Designing a minibinder against a clostridial peptidase C51 domain

The site on this peptidase C51 domain-containing protein from Clostridia mixes greasy side chains with charged ones and loop backbone. A binder must cover the nonpolar surface without stranding polar groups that give up their water. All structures and outcomes here are computational predictions, untested by experiment.

The target sequence is MCTRIKLAEIAKTEALRPFHGTLLNEESNIQPIVHLFPRWSVEKADRNWCAGFVYYCCMRAGFLFPYSPAECVSCSLAGCGGWEDFAIGDKRIEYHVGNDEKFIPESGDIVLYDRVFINLEHDHIGIVIENKTNTIIVAEGNTFNDNISRILERNKDEHIRAYIRIPNHFSYYQES

The starting binder, 72 residues long, is MKTKKEKLIEKLESMIERADEEAKRYLKFLLHEVKKADEEEIEFVAKSALAHKELNEDILGEFIEEMKEFLQ

Backbone model:
Amino acid sequence: MCTRIKLAEIAKTEALRPFHGTLLNEESNIQPIVHLFPRWSVEKADRNWCAGFVYYCCMRAGFLFPYSPAECVSCSLAGCGGWEDFAIGDKRIEYHVGNDEKFIPESGDIVLYDRVFINLEHDHIGIVIENKTNTIIVAEGNTFNDNISRILERNKDEHIRAYIRIPNHFSYYQES
Amino acid sequence: MKTKKEKLIEKLESMIERADEEAKRYLKFLLHEVKKADEEEIEFVAKSALAHKELNEDILGEFIEEMKEFLQ
């Protein structure tokens, strides 16, 4: 049974492992994330694996969808743009703009960010662990572009582009 | 003469018949992925399934062994 609560629990555990890409004095340990995407490598993924971390956690939680669903026209789910394409394109998935006053984020929701690394749209992504009044607790891969996973507290501000909510027990091919 | 893809499909279908509901759910997902892949892409699907071994070893053990032999 896969639920957003289980996703949040897994994301918290996995972020605190921690995952890290190549560091000066340590070999990368992101292979379990990278190997979910054909033709990807640790070298190509270094400092670019935030979306891959989210996909990895979803697969660990038992959600079932391909690394590049048909809706992903910009890039696979190794990219933040792919997550947006997927959530907008598959009507079973909820997409909520960041300033939607009626939406309350929950543990296991996915948060998509604008302009947190460089001045780029949808340039970062994470998994909501806990909703608070003015902040969220988020599990992230490649936090601050430092090539390491973390749990951190982020403000609810204009940098939140959207929340993505995958329905519990989601399987992409469920009608087959 | 069966292709590598056809062999994997048959293996997955056999496993699905024997699987409990949780394993069936994941095996049916893999079956769809294998059916969609062309012959040149099967190796990438196999590598992805092997990466899931650490995540779902007790569900996928038999299929993982088949995927390892497939990549030889």
């Amino acid at each position: 049974m896969c639920t957003r609560i289980k996703l949040a629990e897994i994301a918290k555990t996995e972020a605190l492992r921690p995952f890290h890409g190549t560091l000066l004095n340590e070999e990368s340990n992101i292979q379990p994330i990278v190997h979910l995407f054909p033709r990807w490598s640790v070298e190509k993924a270094d400092r670019n694996w935030c979306a891959g971390f989210v996909y990895y956690c979803c697969m660990r939680a038992g959600f079932l969808f391909p690394y590049s669903p048909a809706e992903c026209v910009s890039c696979s789910l190794a990219g933040c743009g792919g997550w947006e394409d997927f959530a907008i394109g598959d009507k079973r998935i909820e997409y909520h703009v960041g300033n939607d006053e009626k939406f309350i984020p929950e543990s296991g929701d996915i948060v998509l960010y604008d302009r947190v690394f460089i001045n780029l749209e949808h340039d970062h992504i994470g998994i909501v662990i806990e909703n608070k009044t003015n902040t969220i607790i988020v599990a992230e891969g490649n936090t601050f572009n430092d090539n390491i996973s973390r749990i951190l507290e982020r403000n609810k501000d204009e940098h939140i582009r959207a929340y993505i909510r995958i329905p519990n027990h989601f399987s992409y091919y469920q009608e087959s | 003469m069966k292709t590598k893809k056809e062999k994997l499909i048959e293996k997955l279908e056999s496993m699905i018949e024997r699987a409990d509901e949780e394993a069936k759910r994941y095996l049916k997902f893999l079956l769809h992925e294998v059916k969609k892949a062309d012959e040149e892409e099967i190796e990438f699907v196999a590598k992805s399934a092997l990466a899931h071994k650490e995540l779902n070893e007790d569900i996928l053990g038999e299929f993982i062994e088949e995927m390892k032999e497939f990549l030889q």

The binder meets the site with its second and third helices. Changes always refer to binder residues, and each design is compared with the parent sequence, the best one so far.

The first design carries R25E, E33Q, F44V and S48P, and its complex is likely far looser than the parent's. No reliable bound arrangement emerges. In the parent, binder R25, on helix 2, lies against target L64 and hydrogen-bonds to the backbone of target G62, H169 and F170. Glutamate cannot donate such bonds. Proline may also distort helix 3, so the blame cannot be assigned.

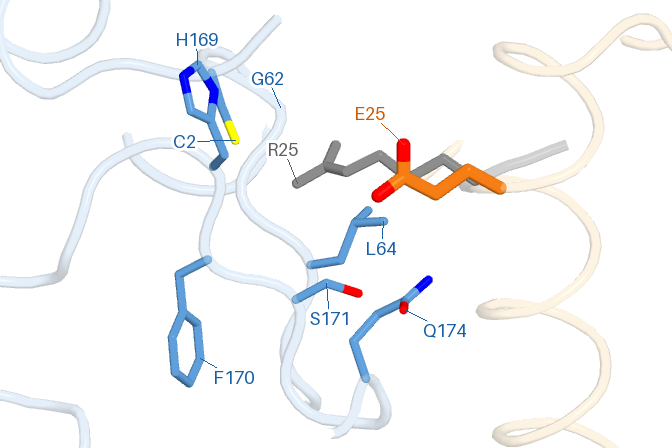
R25E near target G62, L64, H169 and F170, with the old side chain gray, the new one orange and target residues blue. In every panel, a dashed line is a polar contact in that particular model; some don't hold up in repeat predictions, and the text doesn't count them.

Under R25E and H32F, predicted binding is severely impaired, again without a credible complex. Binder H32, on helix 2, rests against target Y173, which a phenyl ring could in principle also do. The shared charge reversal at position 25 is the natural suspect, since a carboxylate would repel backbone carbonyls.

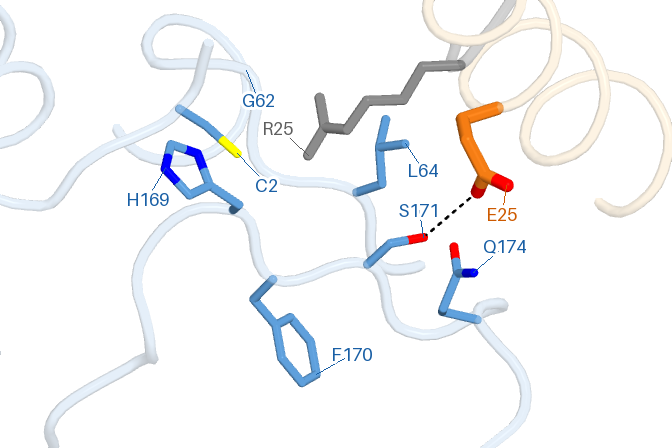
R25E beside target G62, L64, H169 and F170.

Together, F29W, K36P, F44W and S48L are expected to hinder binding greatly. The binder finds no dependable placement. In the parent, its F29 sits among target L64, F65, P66 and Y173, and its F44 covers target P38. Tryptophans may crowd these spots, while proline replaces a lysine that touches target Y173 and may disturb helix 2.

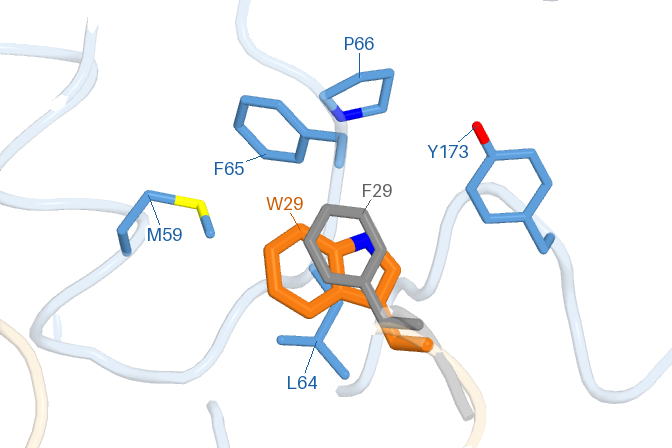
F29W among target M59, L64, F65, P66 and Y173.

Next come R25L, H32E, E33R and E54R, and what follows is a large predicted impairment. The new contacts cannot be read with confidence. Leucine could cover target L64 but offers no side-chain hydrogen bonds. Binder E33, on helix 2, normally lies against target P66 and hydrogen-bonds to target Y173, and arginine reverses its charge.

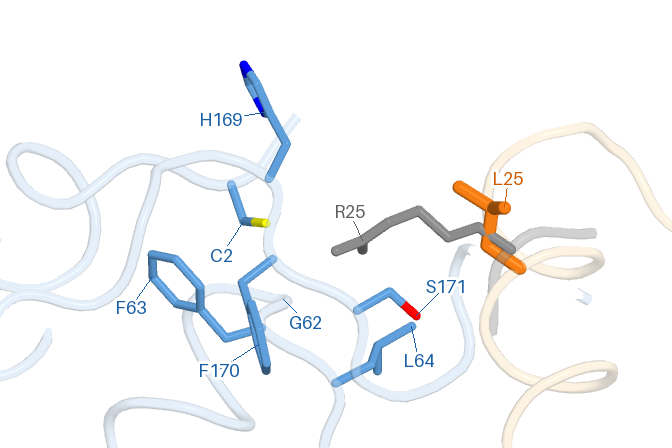
R25L laid onto the parent's pose, near target G62, L64, H169 and F170.

With H32S and E33K, the complex is likely much looser. It has no convincing geometry, even though binder R25 is intact. Both changed residues touch target Y173 in the parent. Serine offers that ring less surface, and lysine cannot accept a hydrogen bond from its hydroxyl, so either could contribute.

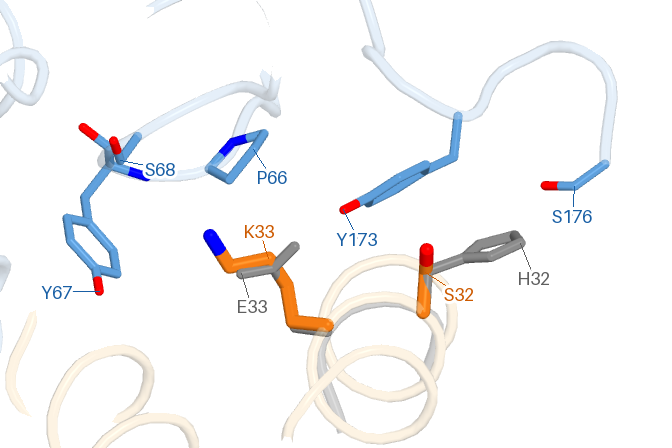
E33K and H32S laid onto the parent's pose, near target P66, Y67 and Y173.

Modelled binding under R25N, E33Y, A51S and L55H is heavily impaired, and the binder's position becomes uncertain. Asparagine can donate hydrogen bonds but probably falls short of arginine's reach. Tyrosine adds bulk beside target P66, while on helix 3 serine puts a hydroxyl where alanine meets the nonpolar target L36.

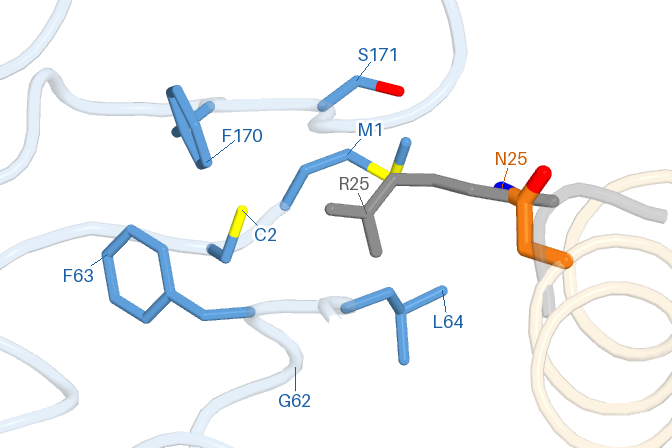
R25N near target G62, L64 and F170.

The pair R25H and E54D is predicted to hinder binding, by a clear but not drastic margin. Binder H25 still touches target L64 and hydrogen-bonds to target Q174, but all of arginine's backbone bonds are gone. Binder D54 merely grazes target R60, where glutamate had no stable contact. The new hydrogen bond seems a poor substitute for the old network.

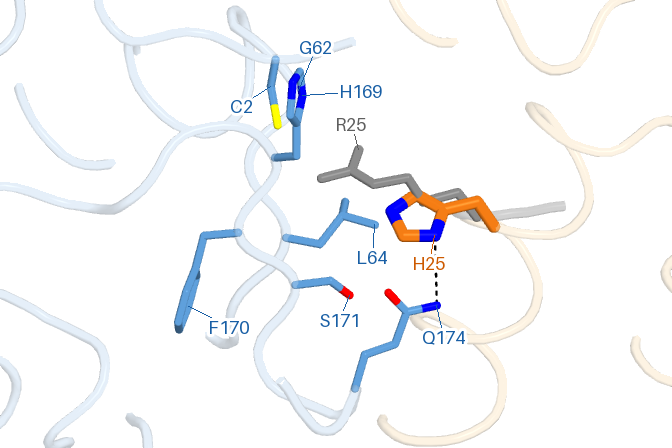
R25H near target G62, L64, H169, F170 and Q174.

The binder is next changed by R25I and E33F, with a steep predicted loss of binding. No trustworthy complex forms. Both substitutions replace a hydrogen-bonding side chain with pure hydrocarbon. Extra greasy surface near target L64 and P66 apparently cannot make up for what is removed.

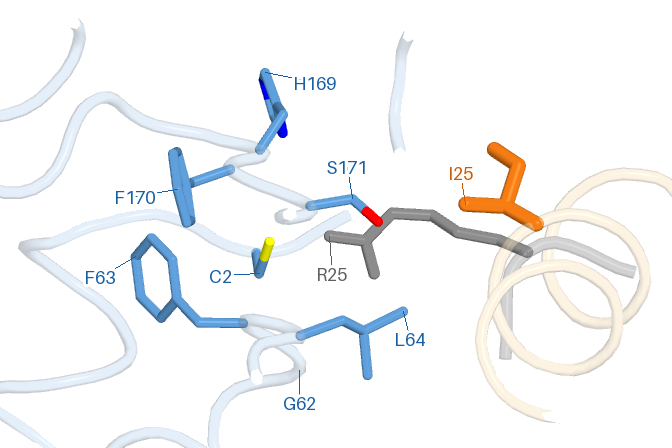
R25I laid onto the parent's pose, near target G62, L64, H169 and F170.

The complex bearing R25K and H32S is likely far looser than the parent's. Its arrangement is unresolved. Lysine keeps the positive charge but lacks the flat guanidinium group that can bridge several carbonyls. Charge alone may therefore be insufficient, although the smaller serine beside target Y173 clouds that reading.

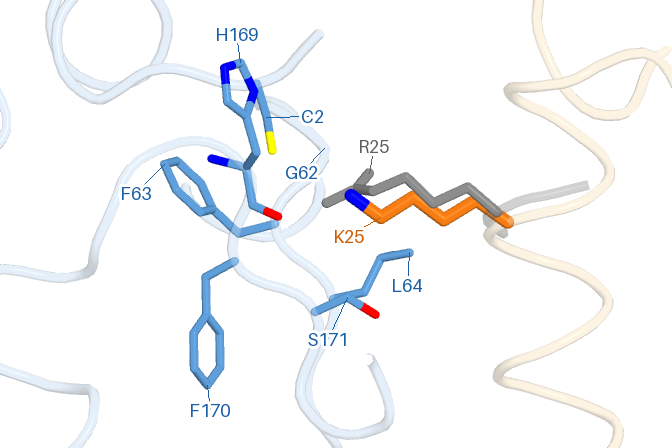
R25K laid onto the parent's pose, near target G62, L64, H169 and F170.

Under H32N, F44D, H52L and E66D, predicted binding is greatly improved. Binder D44, on helix 3, keeps phenylalanine's contact with target P38 and adds a salt bridge to target R39. Binder L52 takes over from histidine against target M59, a good nonpolar match. Binder N32 still touches target Y173, and position 66, on helix 4, has no lasting target contact.

Elsewhere, binder S48 gains a hydrogen bond to the backbone of target L36 and binder L55 settles against that leucine, while binder R25 loses its bond to target H169. The salt bridge is an attractive explanation, but no change is tested alone. All four pass into the parent sequence.

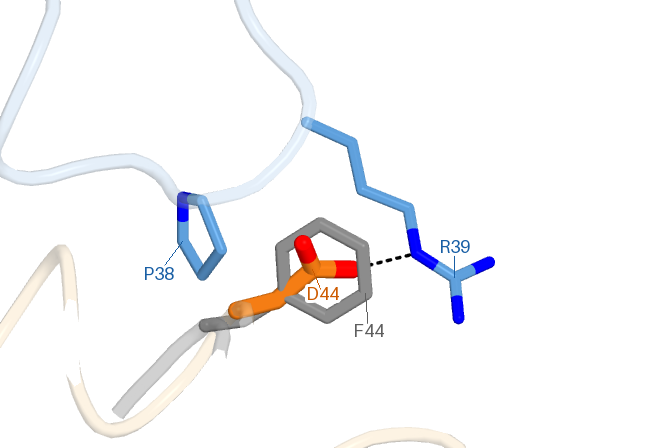
F44D beside target P38 and R39.

For this binder, V34A with E65Q is expected to help binding. Neither position, on helices 2 and 4 respectively, holds a contact with the target before or after, and binder S48 actually loses its backbone hydrogen bond. The contacts do not explain the gain, though alanine's preference for helices could play a part. Both changes are carried forward.

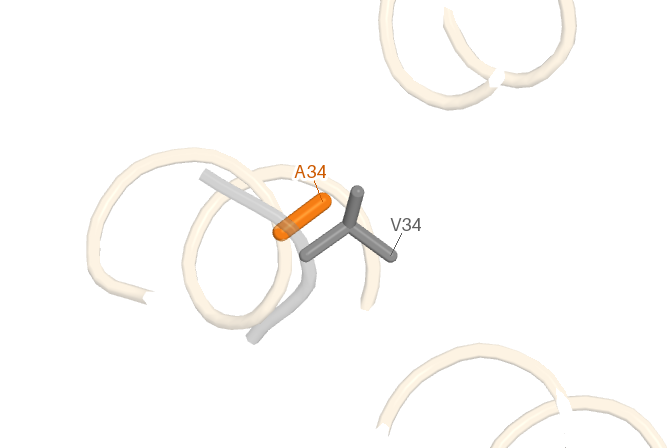
V34A, with no target residue near enough to be drawn.

R25D and L55A come next, and the predicted consequence is severe impairment. In this parent, binder R25 hydrogen-bonds to the backbone of target G62 and lies against target L64. The short, acidic aspartate loses the bond and only brushes the leucine. On helix 3, binder L55 covers target L36, Y56, M59 and R60, whereas alanine scarcely reaches Y56 and R60. Binder L52 picks up target L36, but both changed positions give up contact.

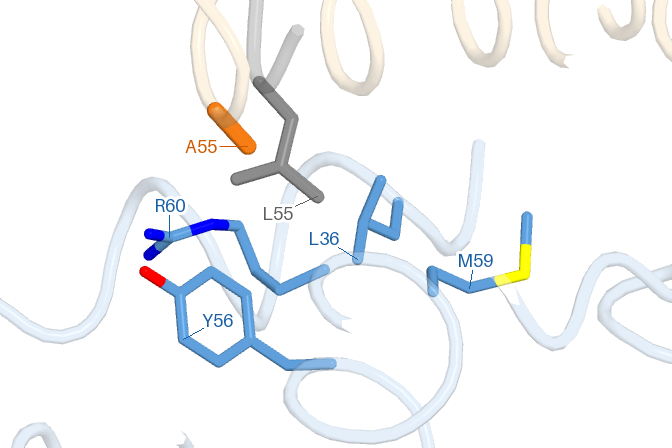
L55A near target L36, Y56, M59 and R60.

With K53M and L55A, the complex is likely tighter than the parent's. Position 53, on helix 3, makes no consistent target contact either way. Binder A55 gives up leucine's packing but forms a backbone hydrogen bond with target R60. Binder Y26 gains a bond to the backbone of target M59, binder F29 now touches that methionine, and binder S48 recovers its bond to target L36.

A smaller residue may let the helices seat differently, although K53M could also contribute. Because L55A appears in both designs, R25D becomes the likelier cause of the previous loss. K53M and L55A join the parent sequence.

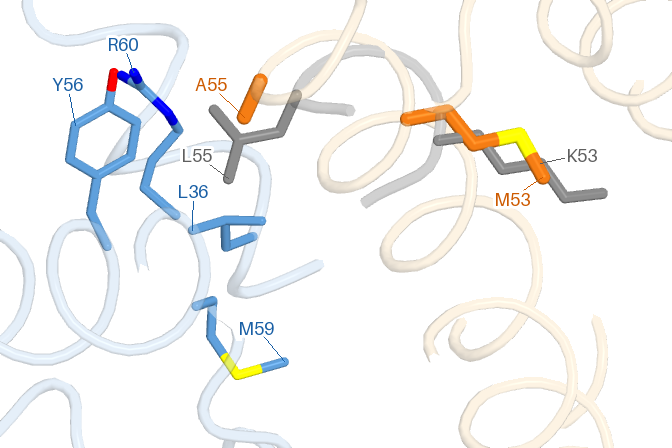
L55A and K53M, with target L36, Y56, M59 and R60.

Under Y26W and E33M, predicted binding is essentially preserved. On helix 2, tryptophan keeps tyrosine's contacts with target G62 and L64 but trades the hydrogen bond to target M59 for packing against it. Methionine likewise loses glutamate's bond to target Y173, yet lies along target P66, Y67 and Y173. Binder K47 gains target P38 as binder F29 loses target M59. Added packing may offset the lost bonds, and the parent stays.

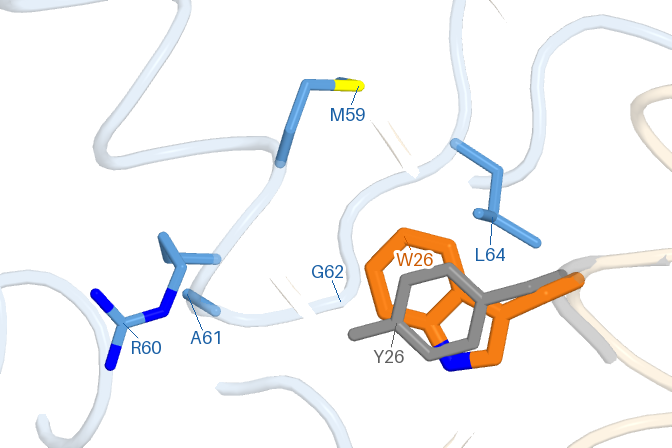
Y26W near target M59, G62 and L64.

The combination F29A, E33T, S48A and A51M is predicted to hinder binding severely. No well-defined complex remains. Alanine removes the ring that spans target M59, L64, F65, P66 and Y173, and threonine shortens the neighboring side chain at position 33. On helix 3, S48A deletes the hydroxyl available to the backbone of target L36, and methionine may overfill the space against target H35 and L36.

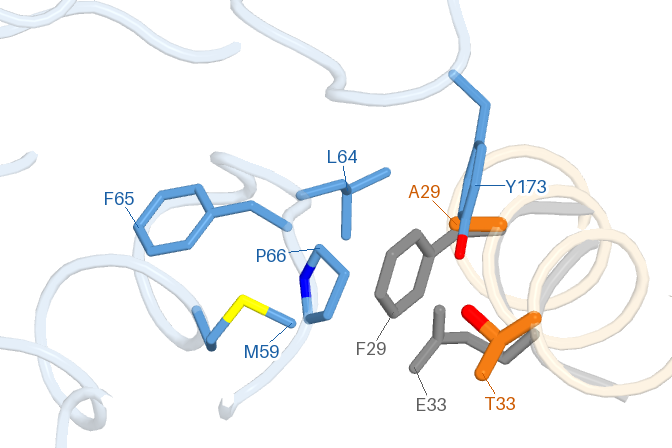
F29A and E33T laid onto the parent's pose, near target L64, F65, P66 and Y173.

The binder is changed by Y26F, F29H, N32S and L52G, with no net effect expected on binding. Binder F26 keeps target G62 and L64 but loses the bond to target M59. Binder H29 holds target L64, F65 and Y173 while releasing M59 and P66, and binder G52 hardly reaches target L36 and M59, which leucine covered. The contacts do not explain why these losses cost so little, though both rings remain. Binder S32 still touches target Y173, suggesting that E33K and R25K mattered more in the earlier serine designs, albeit with a different parent. These changes are not kept.

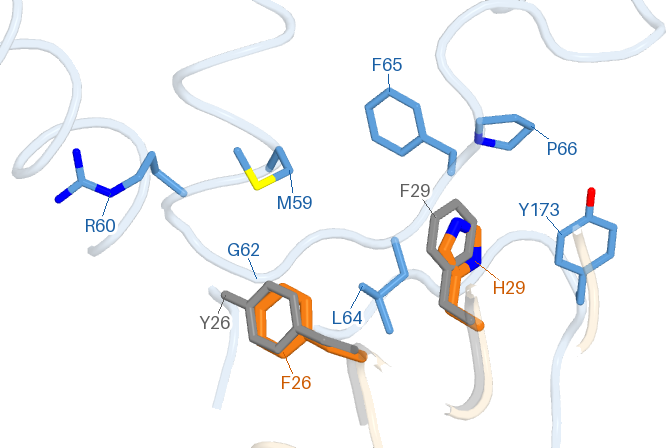
F29H and Y26F near target M59, G62, L64, F65, P66 and Y173.

The best design overall carries H32N, V34A, F44D, H52L, K53M, L55A, E65Q and E66D. It is predicted to bind far better than the starting binder, with a confidently modelled interface.

Its sequence is MKTKKEKLIEKLESMIERADEEAKRYLKFLLNEAKKADEEEIEDVAKSALALMEANEDILGEFIQDMKEFLQ

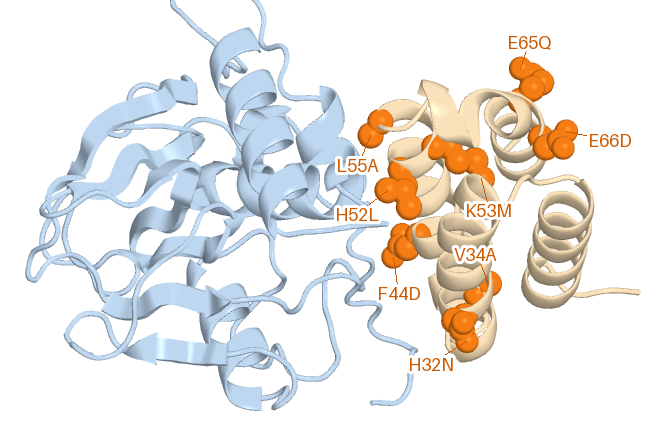
The whole final complex, with the target pale blue, the binder pale orange and side chains that differ from the start as orange spheres.

On binder helix 2, the predictions favor arginine at position 25, reaching the backbone of target G62 across target L64. Every design replacing it fares worse, though each has other changes too. They also favor rings at positions 26 and 29, over the target's patch around L64, with some freedom in which ring. Beside target Y173, a modest polar residue suits position 32, and glutamate or methionine suits position 33.

On binder helix 3, the favored combination is aspartate at position 44 facing target R39, serine at 48 by the backbone of target L36, and alanine at 51 and 55. Leucine at 52 covers target L36 and M59 but appears dispensable. The predictions argue against acidic or purely nonpolar residues at position 25 and, less firmly, against positive charge at 33, removing the ring at 29, and proline within either binding helix.